The binder covered a surface made mostly of loops on the DUF771 domain-containing protein from Staphylococcus. This surface took in a tryptophan near the N terminus, a long stretch of aromatic and polar residues, and the edge of a helix. All structures and binding outcomes here were computed, and none was measured in an experiment.

Target: MTTKTWWSMEDLMNESNESRKWIKDNLIKNEEVWKEIESFSYLPKHNNDEYRFVGTKMRAFLENNFKRLKEG

Starting design: MSEEEKKARLAELAEEMDAILVKILNSFKEEVAIIRIGNESDYMTEEESKKVKAAMAVAEKKANEIKAIYEAKMEEVRNN

Here is the predicted structure of the unmutated complex.
Amino acid sequence: MTTKTWWSMEDLMNESNESRKWIKDNLIKNEEVWKEIESFSYLPKHNNDEYRFVGTKMRAFLENNFKRLKEG
Amino acid sequence: MSEEEKKARLAELAEEMDAILVKILNSFKEEVAIIRIGNESDYMTEEESKKVKAAMAVAEKKANEIKAIYEAKMEEVRNN
Repeated sequence: MTTKTWWSMEDLMNESNESRKWIKDNLIKNEEVWKEIESFSYLPKHNNDEYRFVGTKMRAFLENNFKRLKEG
Repeated sequence: MSEEEKKARLAELAEEMDAILVKILNSFKEEVAIIRIGNESDYMTEEESKKVKAAMAVAEKKANEIKAIYEAKMEEVRNN
């Protein structure tokens, strides 16, 4: 469990126990989900950029939506 | 302070902290837009990338400082 204030993509992968592809497909490309998390998320503009998420907000989101996200 | 009052105060502090952390993130997003002014392409130049990384580091430092302040406040609540 990370105590970082802002999470990288790798932090999100570790905290959710999911792959990068799963996160992109289920949190970012899913418009219904993305609308709920975009306010505390930064997506890279290009290959040299990095993801950032407000950790406490993302953790709360994952915990409150665990069943919905894992069952698709 | 009762246990119920502690829970309420901790929730207030967490909401305050989260609002500030989101504000710092949104300010960083605005900085990226400013850095990219005049760049209509789909890619970030090397110069823009360096500026974004520097701005991200500054924003992360601010976010970490805010979290540290609020963690200290929350610990004081738990101990009283």

The starting design, an 80-residue minibinder, met the target with two helices and the loop between them. Each mutant was built from the best design so far, the incumbent, and compared with it.

Ile24Val/Lys53Gln scored below the starting design. The binder's Val24 still touched the target's Trp6, but Gln53 only grazed the target's Asn48, whose backbone had accepted a hydrogen bond from the lysine. Either that lost bond or the smaller side chain at 24 could have been the cost.

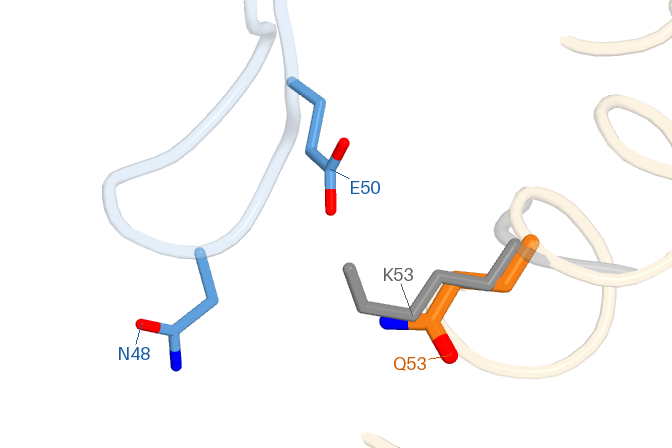
Lys53Gln beside the target's Asn48 and Glu50, with the old side chain gray, the new one orange and target residues blue. Only one of the repeated predictions is pictured each time, with dashes for its possible hydrogen bonds; only those that persist from model to model count as bonds in the text.

Met44Tyr/Ser49Glu/Met56Arg scored above the starting design and became the incumbent. In the binder's loop, Tyr44 gave up methionine's contact with the target's Lys45 and moved its backbone hydrogen bond from His46 to Asn48, while also bonding to Asp49. On the second helix, Glu49 hydrogen-bonded to the target's Asn48, which serine had hardly reached. Arg56 left the target's Tyr42 and formed salt bridges with Asp49 and Glu50, despite the like charge of Arg52 nearby. All three plausibly suited this polar, acidic loop, though their shares could not be separated.

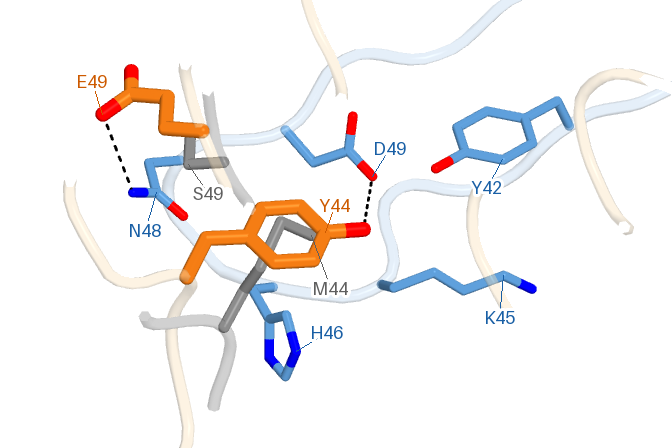
Met44Tyr and Ser49Glu with the target's Tyr42, Lys45, His46, Asn48 and Asp49.

Leu25Asn scored far below the incumbent. Leucine, on the first helix, had rested against the target's Trp6, Phe40 and Ser41. The mutant could not be placed reliably, so there were no new contacts to show why the amide fared poorly in this particular design.

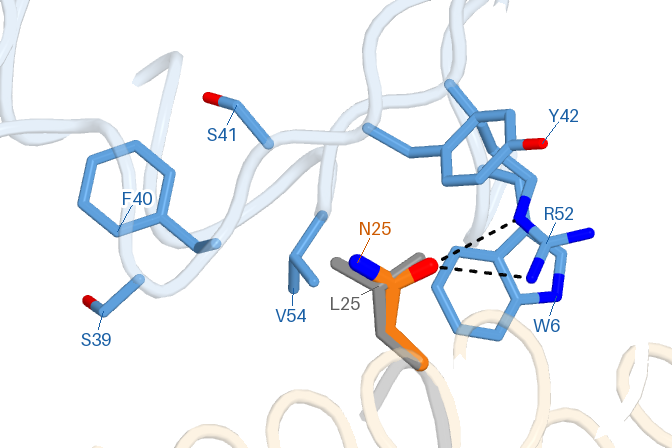
Leu25Asn among the target's Trp6, Ser39, Phe40, Ser41, Tyr42, Arg52 and Val54.

Arg36Asp/Arg56Met/Lys67Glu was expected to be a much weaker binder. The binder's Asp36 gained a salt bridge with the target's Lys45, but Met56 could not keep arginine's bridges to the target's Asp49 and Glu50. The binder's Glu67 hydrogen-bonded to the target's Thr5 instead of the Thr3 backbone, and the binder's Asn64 lost its own bond to Thr5. These losses apparently outweighed the new charge pair and some added contacts elsewhere.

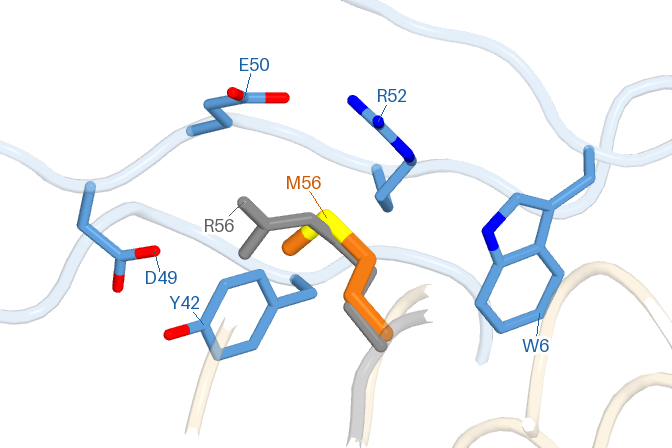
Arg56Met with the target's Trp6, Tyr42, Asp49, Glu50 and Arg52.

Phe28Lys/Glu60Asp also scored far lower, and its position on the target was uncertain. The binder's Phe28 had lain against the target's Tyr42, and Glu60 had touched the target's Trp6 and paired with Arg52. Replacing a ring with a charge, or shortening the acid, may have disturbed those contacts.

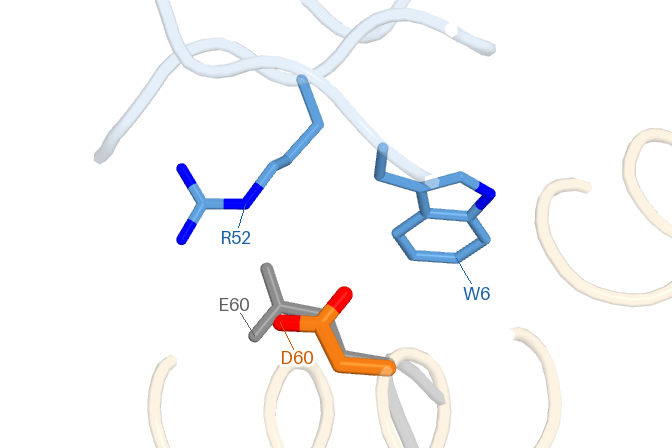
Glu60Asp near the target's Trp6 and Arg52, with the mutant laid onto the incumbent's pose.

With Lys29Tyr/Tyr43Phe/Glu49Arg, the design fell far below the incumbent. No dependable complex emerged. The binder's Lys29 had donated hydrogen bonds to the backbone of the target's Glu38 and Ser41, a job suited to a flexible, amine-tipped chain. The binder's Glu49, bonded to the target's Asn48, had its charge reversed, while Tyr43 had been only marginally involved.

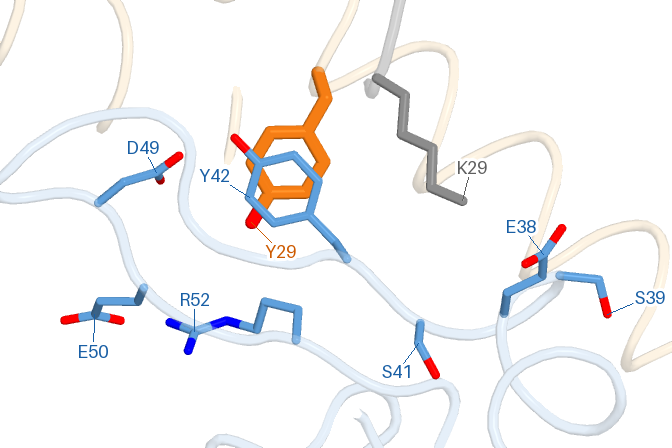
Lys29Tyr with the target's Glu38, Ser39, Ser41, Tyr42, Asp49, Glu50 and Arg52.

Lys29Thr/Glu49Asp/Ala63Trp was predicted to bind much more weakly, again without a trustworthy placement. Threonine was probably too short for the bonds the binder's Lys29 had made, and aspartate may have fallen short of the target's Asn48. Tryptophan also put a rigid ring where the binder's Ala63 had sat against the target's Thr5 and Trp6.

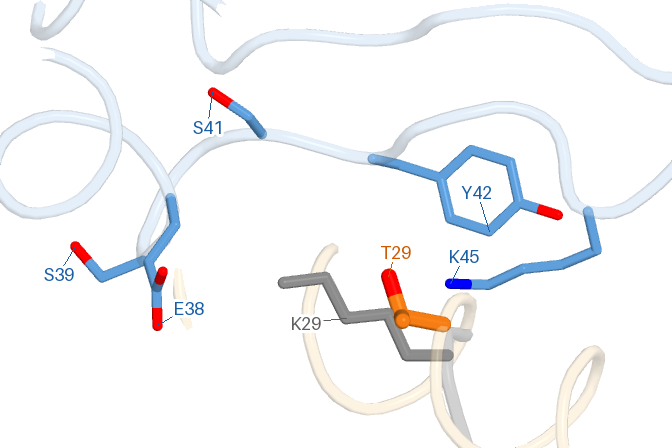
Lys29Thr, laid onto the incumbent's pose, with the target's Glu38, Ser39, Ser41, Tyr42 and Lys45.

Leu25Phe scored far below the incumbent. The ring kept leucine's partners and also reached the target's Tyr42, Arg52, Phe53 and Val54. However, the binder's Asp18, Leu21 and Lys29 came away from the target's Lys57, Val54 and Tyr42, respectively. The larger side chain seemed to make its contacts at the expense of its neighbors along the helix.

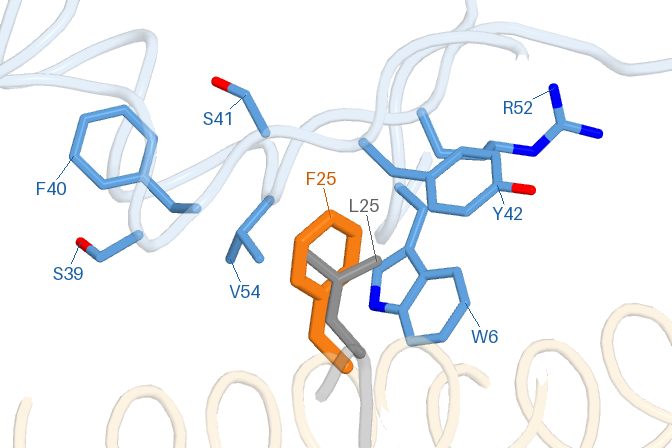
Leu25Phe among the target's Trp6, Ser39, Phe40, Ser41, Tyr42, Arg52 and Val54.

Phe28Trp/Lys29Leu was expected to be a far weaker binder, and it settled into no clear arrangement. Both original side chains had leaned on the target's Tyr42. Tryptophan may have crowded that ring, and leucine had no donor to replace lysine's hydrogen bonds.

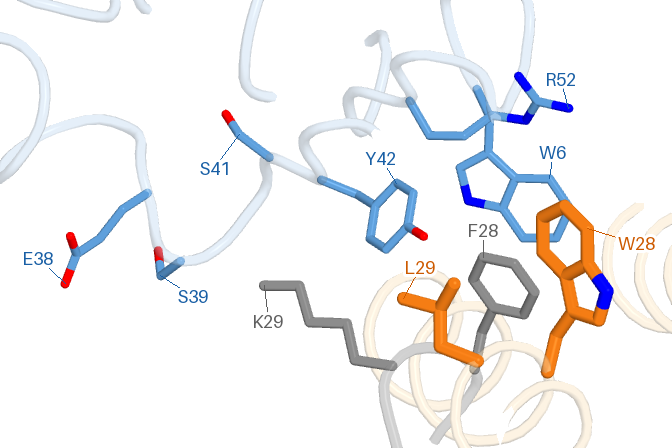
Phe28Trp and Lys29Leu with the target's Trp6, Glu38, Ser39, Ser41, Tyr42 and Arg52.

Leu25Phe/Glu31Ala scored well below the incumbent too. The binder's position 31 had no lasting contact with the target as either residue. Phenylalanine spread over the same patch as before and the same neighboring contacts disappeared, supporting the idea that it was too bulky.

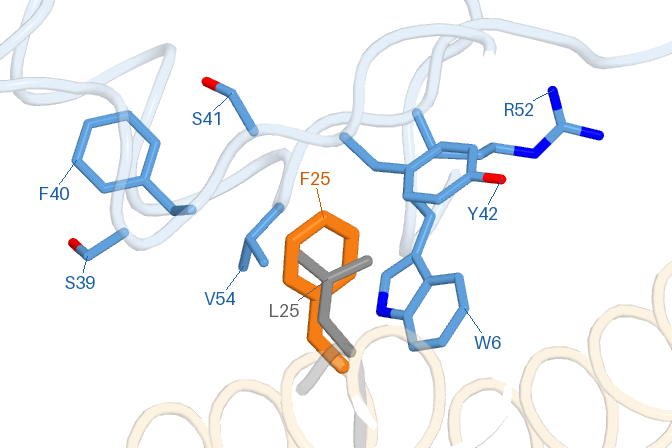
Leu25Phe in this mutant, with the target's Trp6, Ser39, Phe40, Ser41, Tyr42, Arg52 and Val54.

Phe28Tyr scored far lower than the incumbent. The ring still met the target's Tyr42, although the binder's Val32 no longer did, and the binder's Tyr43 gained contact with the target's Asn47. These shifts hardly explained so large a drop. The added hydroxyl made no hydrogen bond to the target and may have been poorly accommodated.

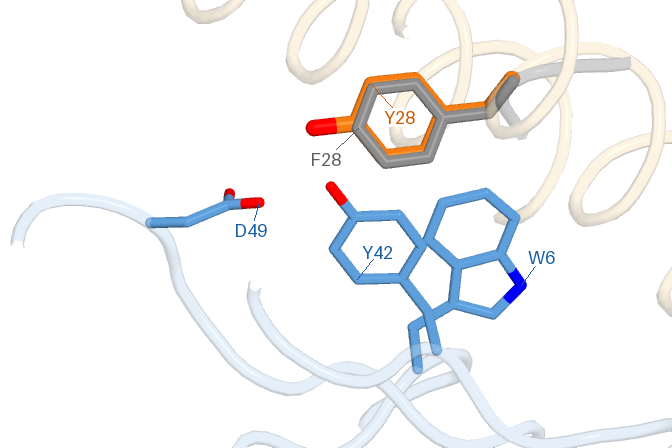
Phe28Tyr with the target's Trp6, Tyr42 and Asp49.

Asp18Tyr was expected to be a much weaker binder. The binder's aspartate had hydrogen-bonded to Thr56 and lain against Lys57 on the target's helix, and the mutant's binding mode was unresolved. A small acid probably suited that spot, beside a hydroxyl and a positive charge, better than a large ring.

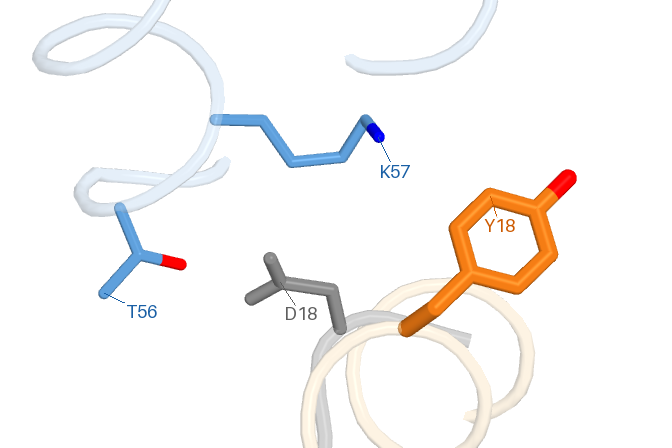
Asp18Tyr, laid onto the incumbent's pose, beside the target's Thr56 and Lys57.

For Val32Leu/Glu49Pro, the score was far below the incumbent's. The complex was too uncertain to read. Leucine added bulk where the binder's Val32 had touched the target's Tyr42, while proline removed the side-chain bond to the target's Asn48 and may have strained the binder's second helix.

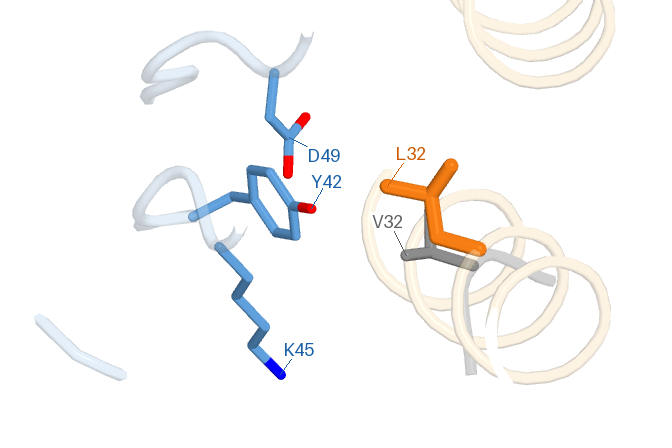
Val32Leu with the target's Tyr42, Lys45 and Asp49.

Val22Thr/Glu60Gln/Ala63Gly likewise scored far below, with no convincing fit to the target. The binder's Val22 had only skimmed the target's Ser39, Phe40, Val54 and Lys57. Glutamine removed the charge that had paired with the target's Arg52, and glycine, which tends to loosen helices, removed the methyl facing the target's Thr5 and Trp6. No single edit could be blamed.

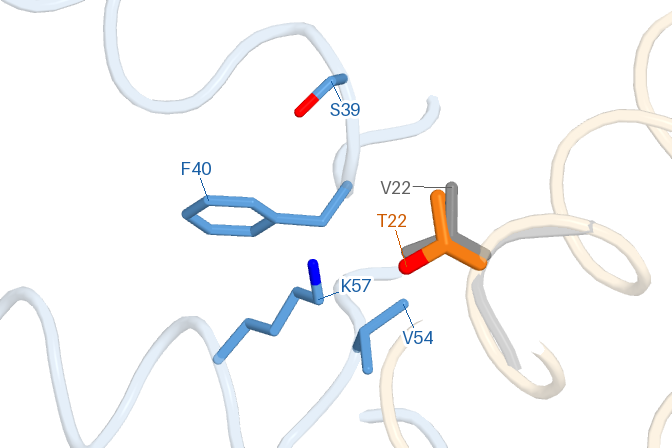
Val22Thr near the target's Ser39, Phe40, Val54 and Lys57.

Arg36Ser/Ala63Met was expected to be a stronger binder and took over as the incumbent. Ser36 largely gave up arginine's contacts with the target's Lys45 and His46, while Met63 offered a longer, flexible side chain to the target's Thr5 and Trp6. The binder's Phe28, Asn39 and Tyr43 gained contact with the target's Trp6, His46 and Asn47, respectively. Meanwhile, the binder's Ile24 left Trp6, Val32 left Tyr42, and Glu60 lost its salt bridge. Better coverage of Trp6, or removing a positive charge beside Lys45, might explain the gain.

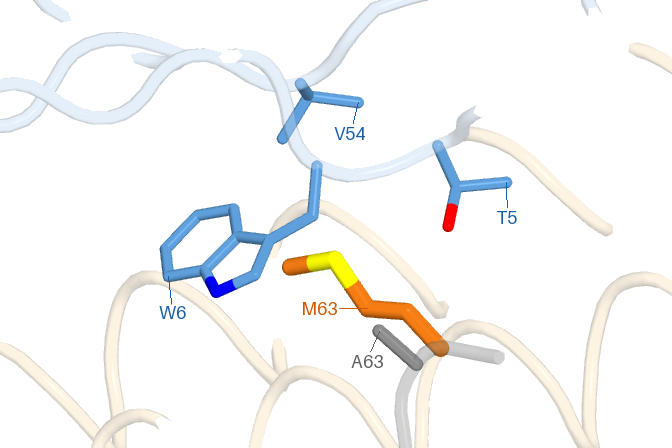
Ala63Met with the target's Thr5, Trp6 and Val54.

Asp18Met/Tyr44Leu scored far below the new incumbent and could not be positioned with any assurance. The binder's Asp18 had hydrogen-bonded to the target's Thr56, and Tyr44 by now bonded to the target's Tyr42 as well as Asp49. Neither nonpolar replacement was suited to making those bonds.

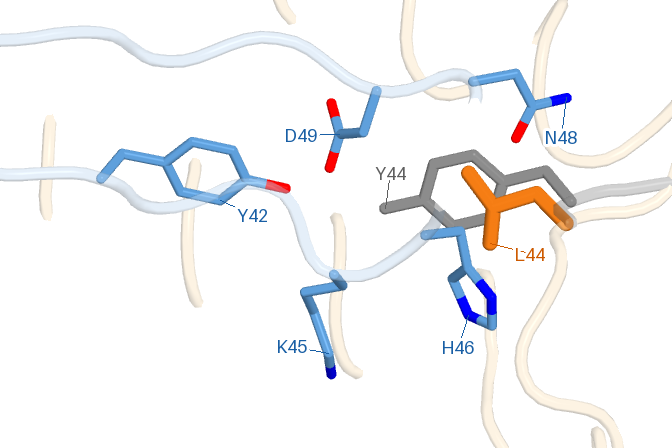
Tyr44Leu, laid onto the incumbent's pose, with the target's Tyr42, Lys45, His46, Asn48 and Asp49.

Leu25Asn, now made alongside Ser36 and Met63, scored above the incumbent and was kept. Asparagine gave up leucine's contact with the target's Phe40 but stayed against Val54 and hydrogen-bonded to Trp6 and the Ser41 backbone. The binder's Val32 met the target's Tyr42 and Lys45, and its Asn64 bonded to the target's Thr5 again. The same edit had scored far lower earlier, so the intervening edits may have seated the helix where the amide could find partners.

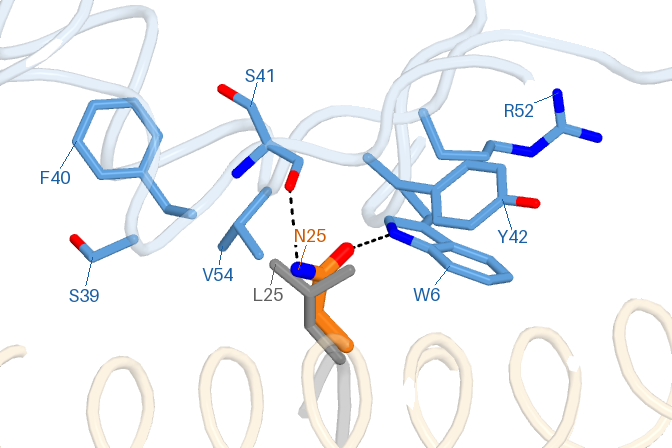
Leu25Asn in this later background, with the target's Trp6, Ser39, Phe40, Ser41, Tyr42, Arg52 and Val54.

That mutant was the best overall, carrying Leu25Asn/Arg36Ser/Met44Tyr/Ser49Glu/Met56Arg/Ala63Met. It scored far above the starting design, and its interface was predicted with confidence.

Final design: MSEEEKKARLAELAEEMDAILVKINNSFKEEVAIISIGNESDYYTEEEEKKVKAARAVAEKKMNEIKAIYEAKMEEVRNN

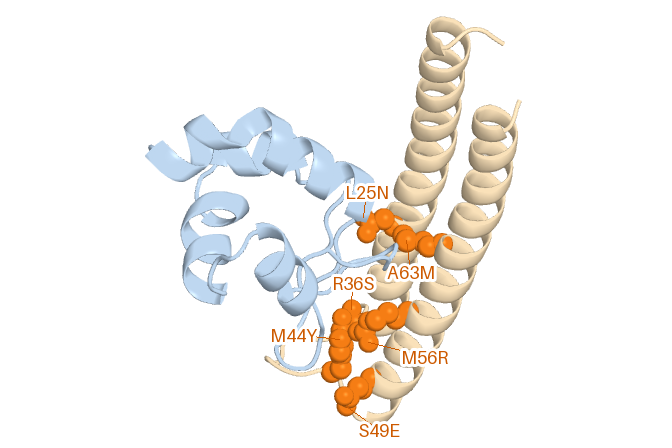
The whole final complex, with the target pale blue, the binder pale orange and side chains that differ from the start as orange spheres.

The predictions favored a binder that surrounded the target's Thr5, Trp6 and Tyr42 with well-fitted nonpolar side chains, here Leu21, Phe28, Val32, Ala59 and Met63. Polar groups completed the interface: a small acid at binder position 18 for the target's Thr56, lysine at 29 for the Glu38 and Ser41 backbone, and Asn64 and Lys67 for the target's N-terminal threonines. The target's loop from His46 to Glu50 was best met by the binder's loop, including Tyr44, together with a positive charge at 56. Support for many of these choices came only from modelled contacts or combined edits.

Single edits argued most clearly against phenylalanine at binder position 25 and tyrosine at 18 or 28, and every mutant that replaced the binder's Lys29 scored far lower. At position 25 the predictions favored a compact side chain, with asparagine outscoring leucine only once Ser36 and Met63 were in place.